The target was a transcriptional regulator from Methanospirillum, possibly a single domain of it.

Target sequence: MRKDDFLEIIHATADLNSQTVSLIRIMILWALNDVSPDGVTARHLKGALQVHEGSLYSNLDALERMGYIQSQMTRFESKEIKMYTITPAGLEEWKKLSRWFQMITRCHEDGQ

Starting minibinder sequence: MIEMLKYIIFFLKSLKDTYKALKENPDNEEEQEKLLDKAMRKFKAFRKFLKENGFLDDDDDDD

The predicted pose of the binder on its target:
Amino acid sequence: MRKDDFLEIIHATADLNSQTVSLIRIMILWALNDVSPDGVTARHLKGALQVHEGSLYSNLDALERMGYIQSQMTRFESKEIKMYTITPAGLEEWKKLSRWFQMITRCHEDGQ
Amino acid sequence: MIEMLKYIIFFLKSLKDTYKALKENPDNEEEQEKLLDKAMRKFKAFRKFLKENGFLDDDDDDD
Repeated sequence: MRKDDFLEIIHATADLNSQTVSLIRIMILWALNDVSPDGVTARHLKGALQVHEGSLYSNLDALERMGYIQSQMTRFESKEIKMYTITPAGLEEWKKLSRWFQMITRCHEDGQ
Repeated sequence: MIEMLKYIIFFLKSLKDTYKALKENPDNEEEQEKLLDKAMRKFKAFRKFLKENGFLDDDDDDD
């Protein structure tokens, strides 16, 4: 591997928001990007990701505070349901993270 | 995929540490080169680990 190629990986790493780099937060962003522009409920995310409810809500709150996801209350026959969607900022951060993963896994072979 | 993701996330911390260390001594070319050489060896070993566990395809590494 050439030194210049490795420096590109280092700089791409520095461009990531380290606050998003945890298994549960990456899985949340991945799931919401996958269904975008639609939303999902926390119940759906809990089931799909197989995570503890308290851990899920804590990380959803953190990502919303960062501006990467947003929530909206939706009413259906007197029932309030909170729906989560990925924001434009979240999509942008996910693109950086996805490119970074590609650089780690496809170095020197293709993807140039 | 989930298991590979865990390993890559763990390795991201190593890359961030390398970036931070490079930034702390920007004018010391000898230290910069030492840090890069060490980090590149770690990255090569990490990719070898991924290949050995079936997460990366290495059948055509000469093209």

Every structure, gain, loss and unchanged result described here was estimated by computation, not measured.

The first design put methionine in place of the binder's Ile9, phenylalanine in place of Leu15 and arginine in place of Glu33. It ranked far lower than the starting baseline and had no reliable binding pose. Ile9 and Leu15 had lain against largely hydrophobic target surfaces, where reshaped side chains may have fitted poorly. Arg33 also reversed a charge that had paired with target Lys3.

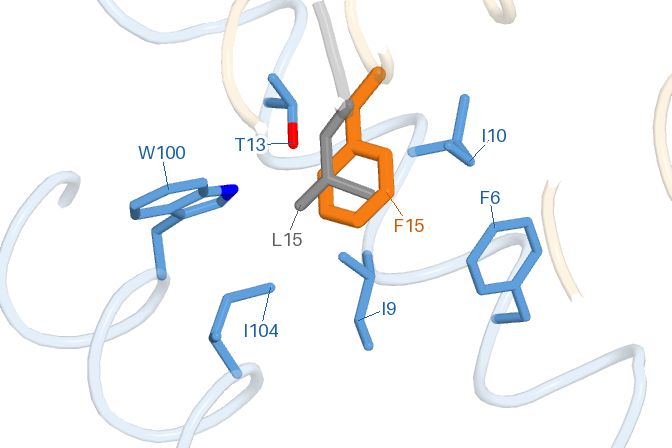
Phenylalanine (orange) in place of binder Leu15 (gray), with target residues, including Phe6, Ile10 and Trp100, in blue. These views use one predicted model apiece and draw its polar contacts as dashes; some don't hold up in repeat predictions, and the text doesn't count them.

Isoleucine in place of both Leu36 and Lys51 left the ranking about level. Binder position 36 kept target Leu7 and exchanged Phe6 for Lys3, while position 51 lost its salt bridge to target Glu109, suggesting that this pairing was dispensable. Neither edit was kept.

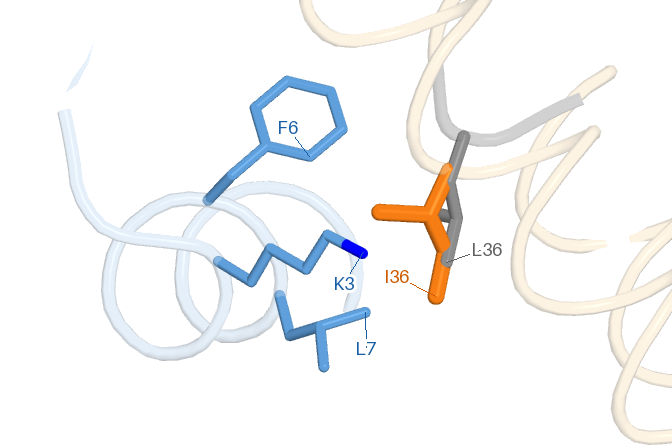
Isoleucine in place of binder Leu36, beside target Lys3, Phe6 and Leu7.

With phenylalanine in place of Leu36, glutamine in place of Phe46 and histidine in place of Arg47, the design was far inferior by the score. Its placement was uncertain. The binder's Arg47 had hydrogen-bonded to the backbone of target Ile104 and Thr105 and paired with Glu109, a reach that the shorter, mostly neutral histidine probably lacked. The other edits may also have contributed.

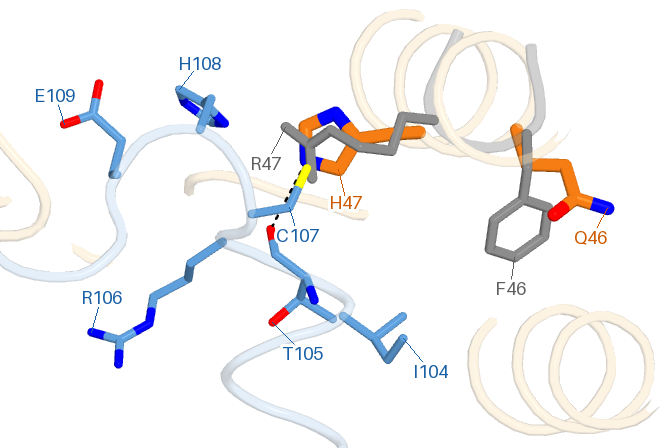
Histidine in place of binder Arg47 and glutamine in place of Phe46, near target Ile104, Thr105 and Glu109.

The modelled interface improved with valine in place of Ile8, tyrosine in place of Leu12 and lysine in place of Met40. In the binder's first helix, Val8 retained target Trp100, Phe101 and Ile104, while the larger Tyr12 added Leu16 and Ser18 to its contacts with Thr13, Val21 and Trp100. In the second helix, Lys40 gained a hydrogen bond to the backbone of target Met1. Wider packing and the new bond were both plausible causes, and all three edits entered the baseline.

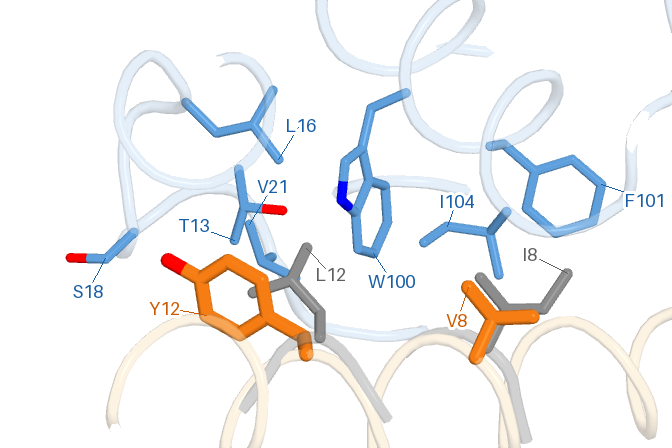
Tyrosine in place of binder Leu12 and valine in place of Ile8, with target Leu16, Ser18, Val21 and Trp100.

Methionine in place of Leu5, together with valine in place of Arg47, was predicted to diminish binding. The binder's Met5 kept target Leu23, Ile26 and Phe101 and also reached Trp30. Val47, whose side chain cannot donate hydrogen bonds, only grazed target Ile104, so the lost bond to that backbone was the likelier cause.

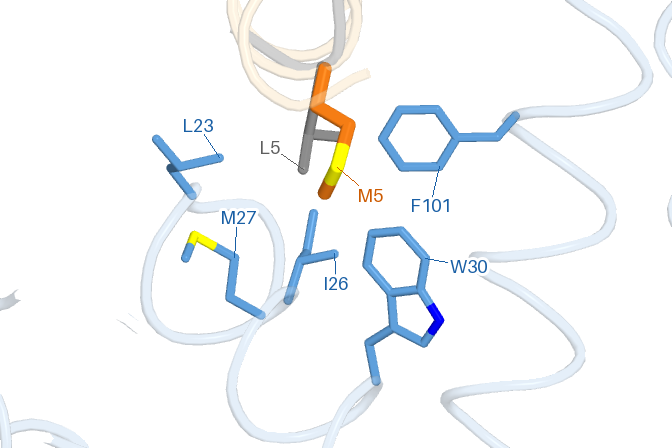
Methionine in place of binder Leu5, among target Leu23, Ile26, Trp30 and Phe101.

A design with aspartate in place of Tyr12 and asparagine in place of Asp61 was expected to be a much weaker binder. No dependable pose emerged. Aspartate brought a short, charged side chain to where the ring had covered target Val21 and Trp100, probably a costly exchange. Asparagine removed the charge behind the binder tail's salt bridge to target Arg106.

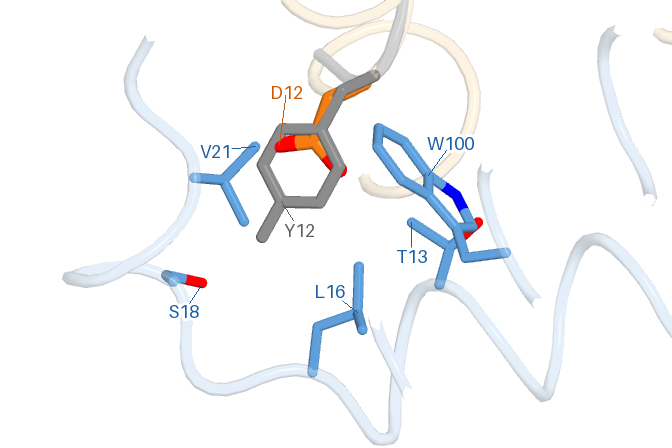
Aspartate in place of binder Tyr12, near target Thr13, Val21 and Trp100.

Proline in place of Leu5, glutamate in place of Tyr19 and lysine in place of Asp61 ranked far lower, with the binding mode unresolved. Proline could have distorted the binder's first helix, glutamate replaced a ring that had rested on target Ile10 and Ala14, and lysine could have repelled target Arg106. These effects could not be separated.

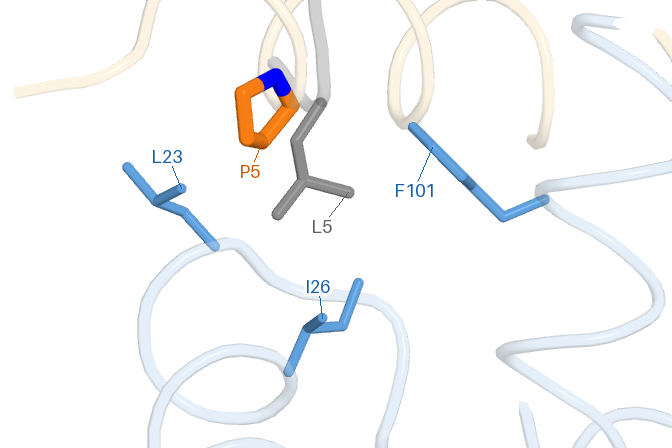
Proline in place of binder Leu5, beside target Leu23, Ile26 and Phe101.

With asparagine in place of Leu15 and aspartate in place of Leu56, the modelled interface deteriorated sharply. The binder's Leu15 had nestled among target Phe6, Ile9, Ile10, Thr13 and Ile104, whereas polar Asn15 held no lasting contact. Asp56 only brushed target Thr105, and binder Thr18 lost target Ile10. The result was consistent with a need for hydrophobic packing at one or both edited sites.

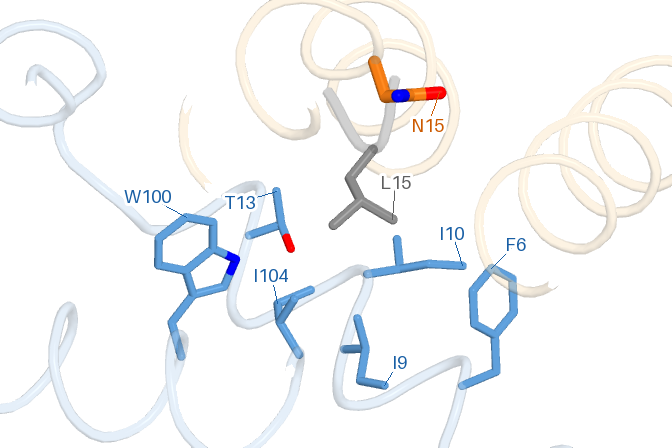
Asparagine in place of binder Leu15, with target Phe6, Ile9, Ile10, Thr13 and Ile104.

Leucine in place of Met4 and glycine in place of Ala39 were together predicted to boost binding. The binder's Leu4 kept target Phe101 and added Thr105, while Gly39 gave up most of its contact with target Phe6. Leucine's extra packing may have helped, but the contacts revealed no benefit from glycine. Both edits were carried forward.

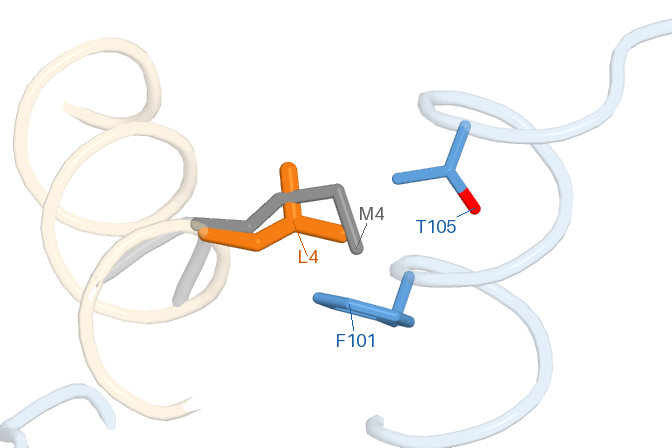
Leucine in place of binder Met4, against target Phe101 and Thr105.

The next design had arginine in place of Tyr12, phenylalanine in place of Tyr19 and leucine in place of Phe43, and was inferior to the new baseline by the score. Arg12 hydrogen-bonded to target Ser18 but lost Thr13 and Leu16, and Leu43 no longer reached target Ile9 or Ile104. Phe19 preserved its contacts, so reduced coverage at binder positions 12 and 43 seemed the better explanation.

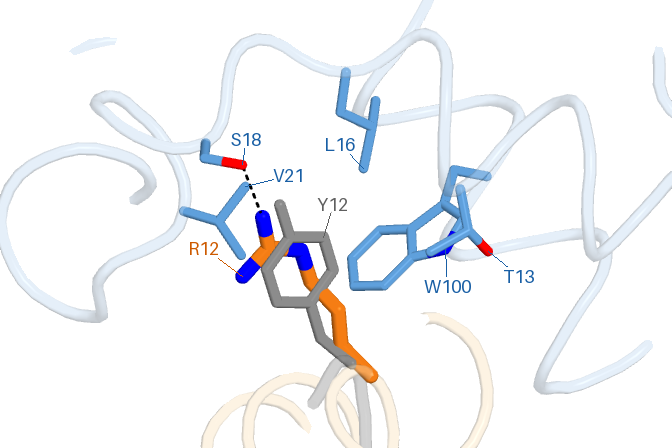
Arginine in place of binder Tyr12, with target Thr13, Leu16, Ser18, Val21 and Trp100.

Tyrosine in place of Ile9 with asparagine in place of Thr18 ranked far lower and could not be docked with confidence. The binder's Ile9 had fitted against target Val21, Ser22, Leu23 and Ile26, a site that may favor a compact branched side chain, since methionine there had also accompanied a large decline. Asn18, however, removed the methyl-bearing threonine from beside target Ile10 at the same time.

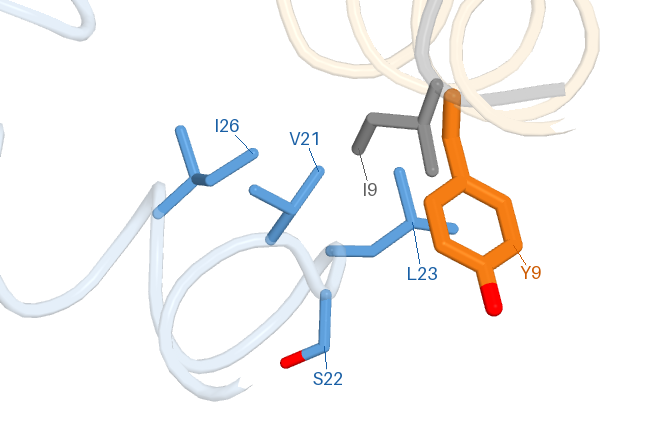
Tyrosine in place of binder Ile9, near target Val21, Ser22, Leu23 and Ile26.

Serine in place of Tyr12, arginine in place of Thr18 and tyrosine in place of Leu56 were predicted to diminish binding greatly. The model gave no trustworthy arrangement. Serine was probably too small to span target Leu16, Val21 and Trp100, while the other edits added bulk where the binder had met target Ile10 and Thr105.

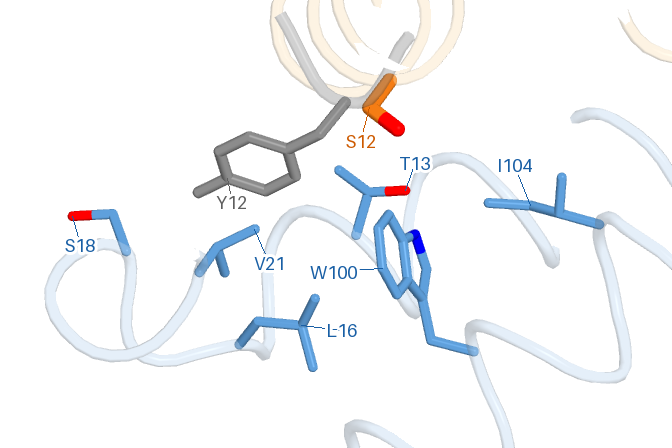
Serine in place of binder Tyr12, laid onto the earlier design's pose, near target Leu16, Val21 and Trp100.

The design with methionine in place of Tyr12 and histidine in place of Arg47 was expected to be a far weaker binder, again without a well-defined pose. Methionine was hydrophobic but lacked tyrosine's broad ring, and histidine may have been unable to maintain the bonds to the backbone of target Ile104 and Thr105. Either could have accounted for the decline.

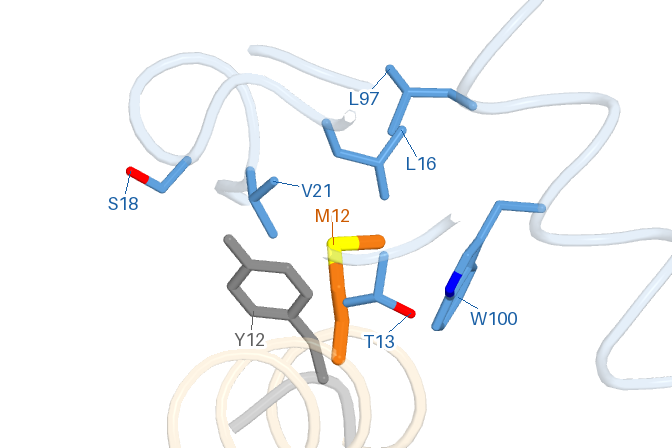
Methionine in place of binder Tyr12, with target Thr13, Leu16, Val21 and Trp100.

Isoleucine in place of Leu36, combined with tyrosine in place of Asp62, ranked higher. Asp62, in the binder's tail, had made no persistent contact. Tyr62 settled against target Met1, Asp5, Ile9 and Arg106, hydrogen-bonded to the backbone of Met103 and formed a main-chain hydrogen bond with Met1. Ile36 shifted from target Phe6 to Lys3 and Leu7. Because Ile36 had earlier appeared in a neutral design, anchoring of the tail was the more probable source of the gain. Both edits joined the baseline.

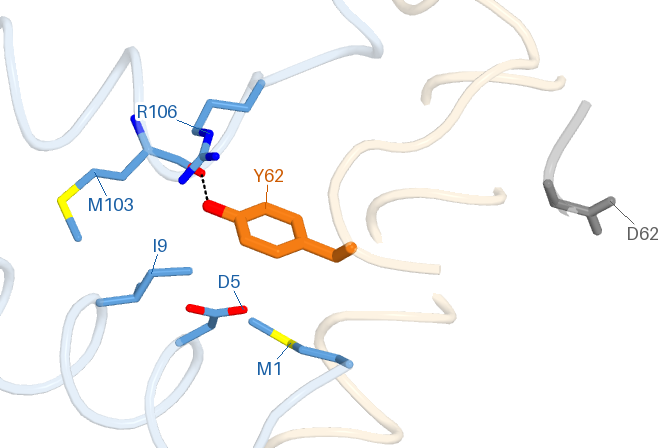
Tyrosine in place of binder Asp62, with the old binder laid onto the new pose, beside target Met1, Asp5, Ile9, Met103 and Arg106.

The modelled interface was essentially unchanged by methionine in place of Lys16, lysine in place of Glu30 and threonine in place of Asp59. Binder positions 16 and 59 still touched target Thr13 and His108, respectively, and position 30 remained out of steady contact. Charge apparently mattered little at these sites, and the baseline stood.

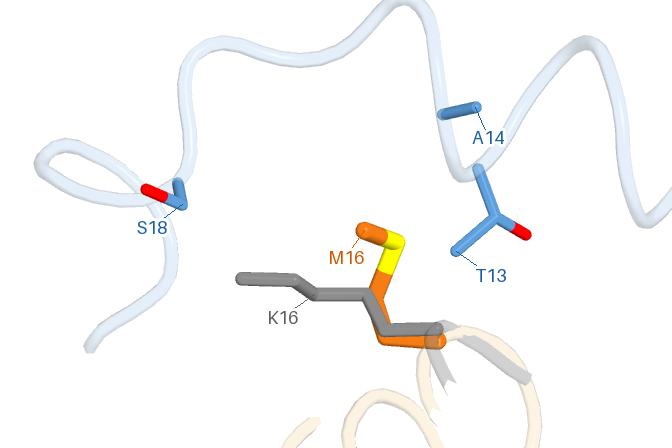
Methionine in place of binder Lys16, near target Thr13, Ala14 and Ser18.

Isoleucine in place of Val8 and valine in place of Lys16 scored on a par with the baseline and were not adopted. The binder's Ile8 met the same target residues as valine, Trp100, Phe101 and Ile104, suggesting that either branched side chain sufficed. Val16 largely withdrew from target Thr13, and binder Leu4 lost target Thr105, with no evident net cost.

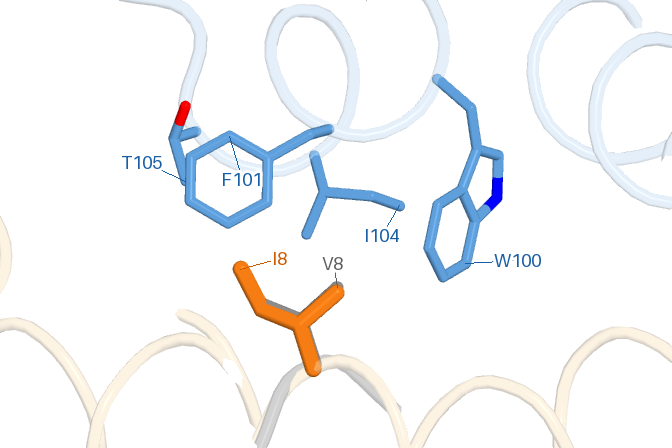
Isoleucine in place of binder Val8, against target Trp100, Phe101 and Ile104.

With isoleucine in place of Leu56 and threonine in place of Asp59, predicted binding stayed about the same. Ile56 kept target Thr105 but lost Cys107, and Thr59 left target His108. Binder Tyr62 lost its main-chain bond to target Met1, while binder Asp60 gained contact with target Arg106, so the tail seemed able to rearrange without penalty. The edits were not retained.

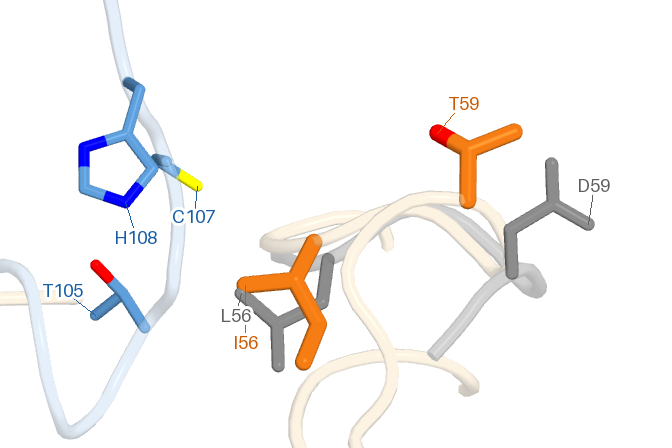
Isoleucine in place of binder Leu56 and threonine in place of Asp59, near target Thr105, Cys107 and His108.

The best design overall carried Leu4, Val8, Tyr12, Ile36, Gly39, Lys40 and Tyr62. It ranked far higher than the starting sequence, and its interface was predicted with confidence.

Final sequence: MIELLKYVIFFYKSLKDTYKALKENPDNEEEQEKLIDKGKRKFKAFRKFLKENGFLDDDDDYD

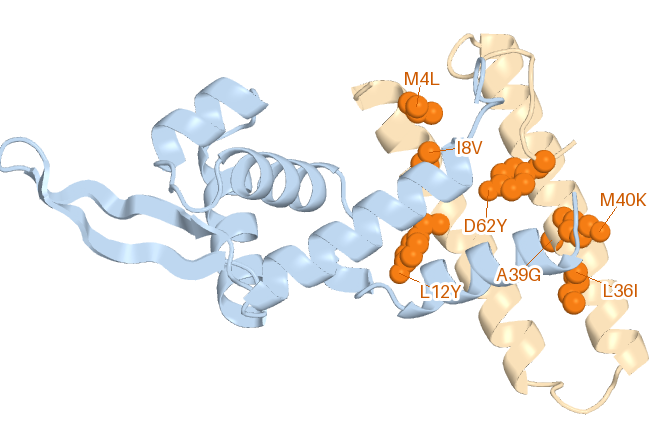
The final complex, with the target in pale blue, the binder in pale orange and side chains that differ from the start as orange spheres.

The predictions favored a largely hydrophobic face on the binder's first helix: Leu4, Leu5 and valine or isoleucine at position 8 around target Phe101, Ile9 against target Val21 to Ile26, and Leu15 against target Ile9, Ile10 and Thr13. At position 12 they favored tyrosine, spanning target Leu16, Val21 and Trp100. On the second helix, the preferred designs had aromatic Phe43 against target Phe6 and Ile104, with long hydrogen-bond donors, Lys40 and Arg47, reaching the target backbone at Met1 and Ile104. In the tail they had an aliphatic residue at position 56, Asp61 paired with target Arg106, and Tyr62 providing both packing and hydrogen bonding.

The predictions argued against replacing Tyr12 with small, charged or flexible residues, putting methionine or a ring at position 9, making position 15 polar or aromatic, and shortening Arg47. Binder positions 16, 30, 51 and 59 appeared tolerant. Because every design combined edits, each of these preferences remained an inference.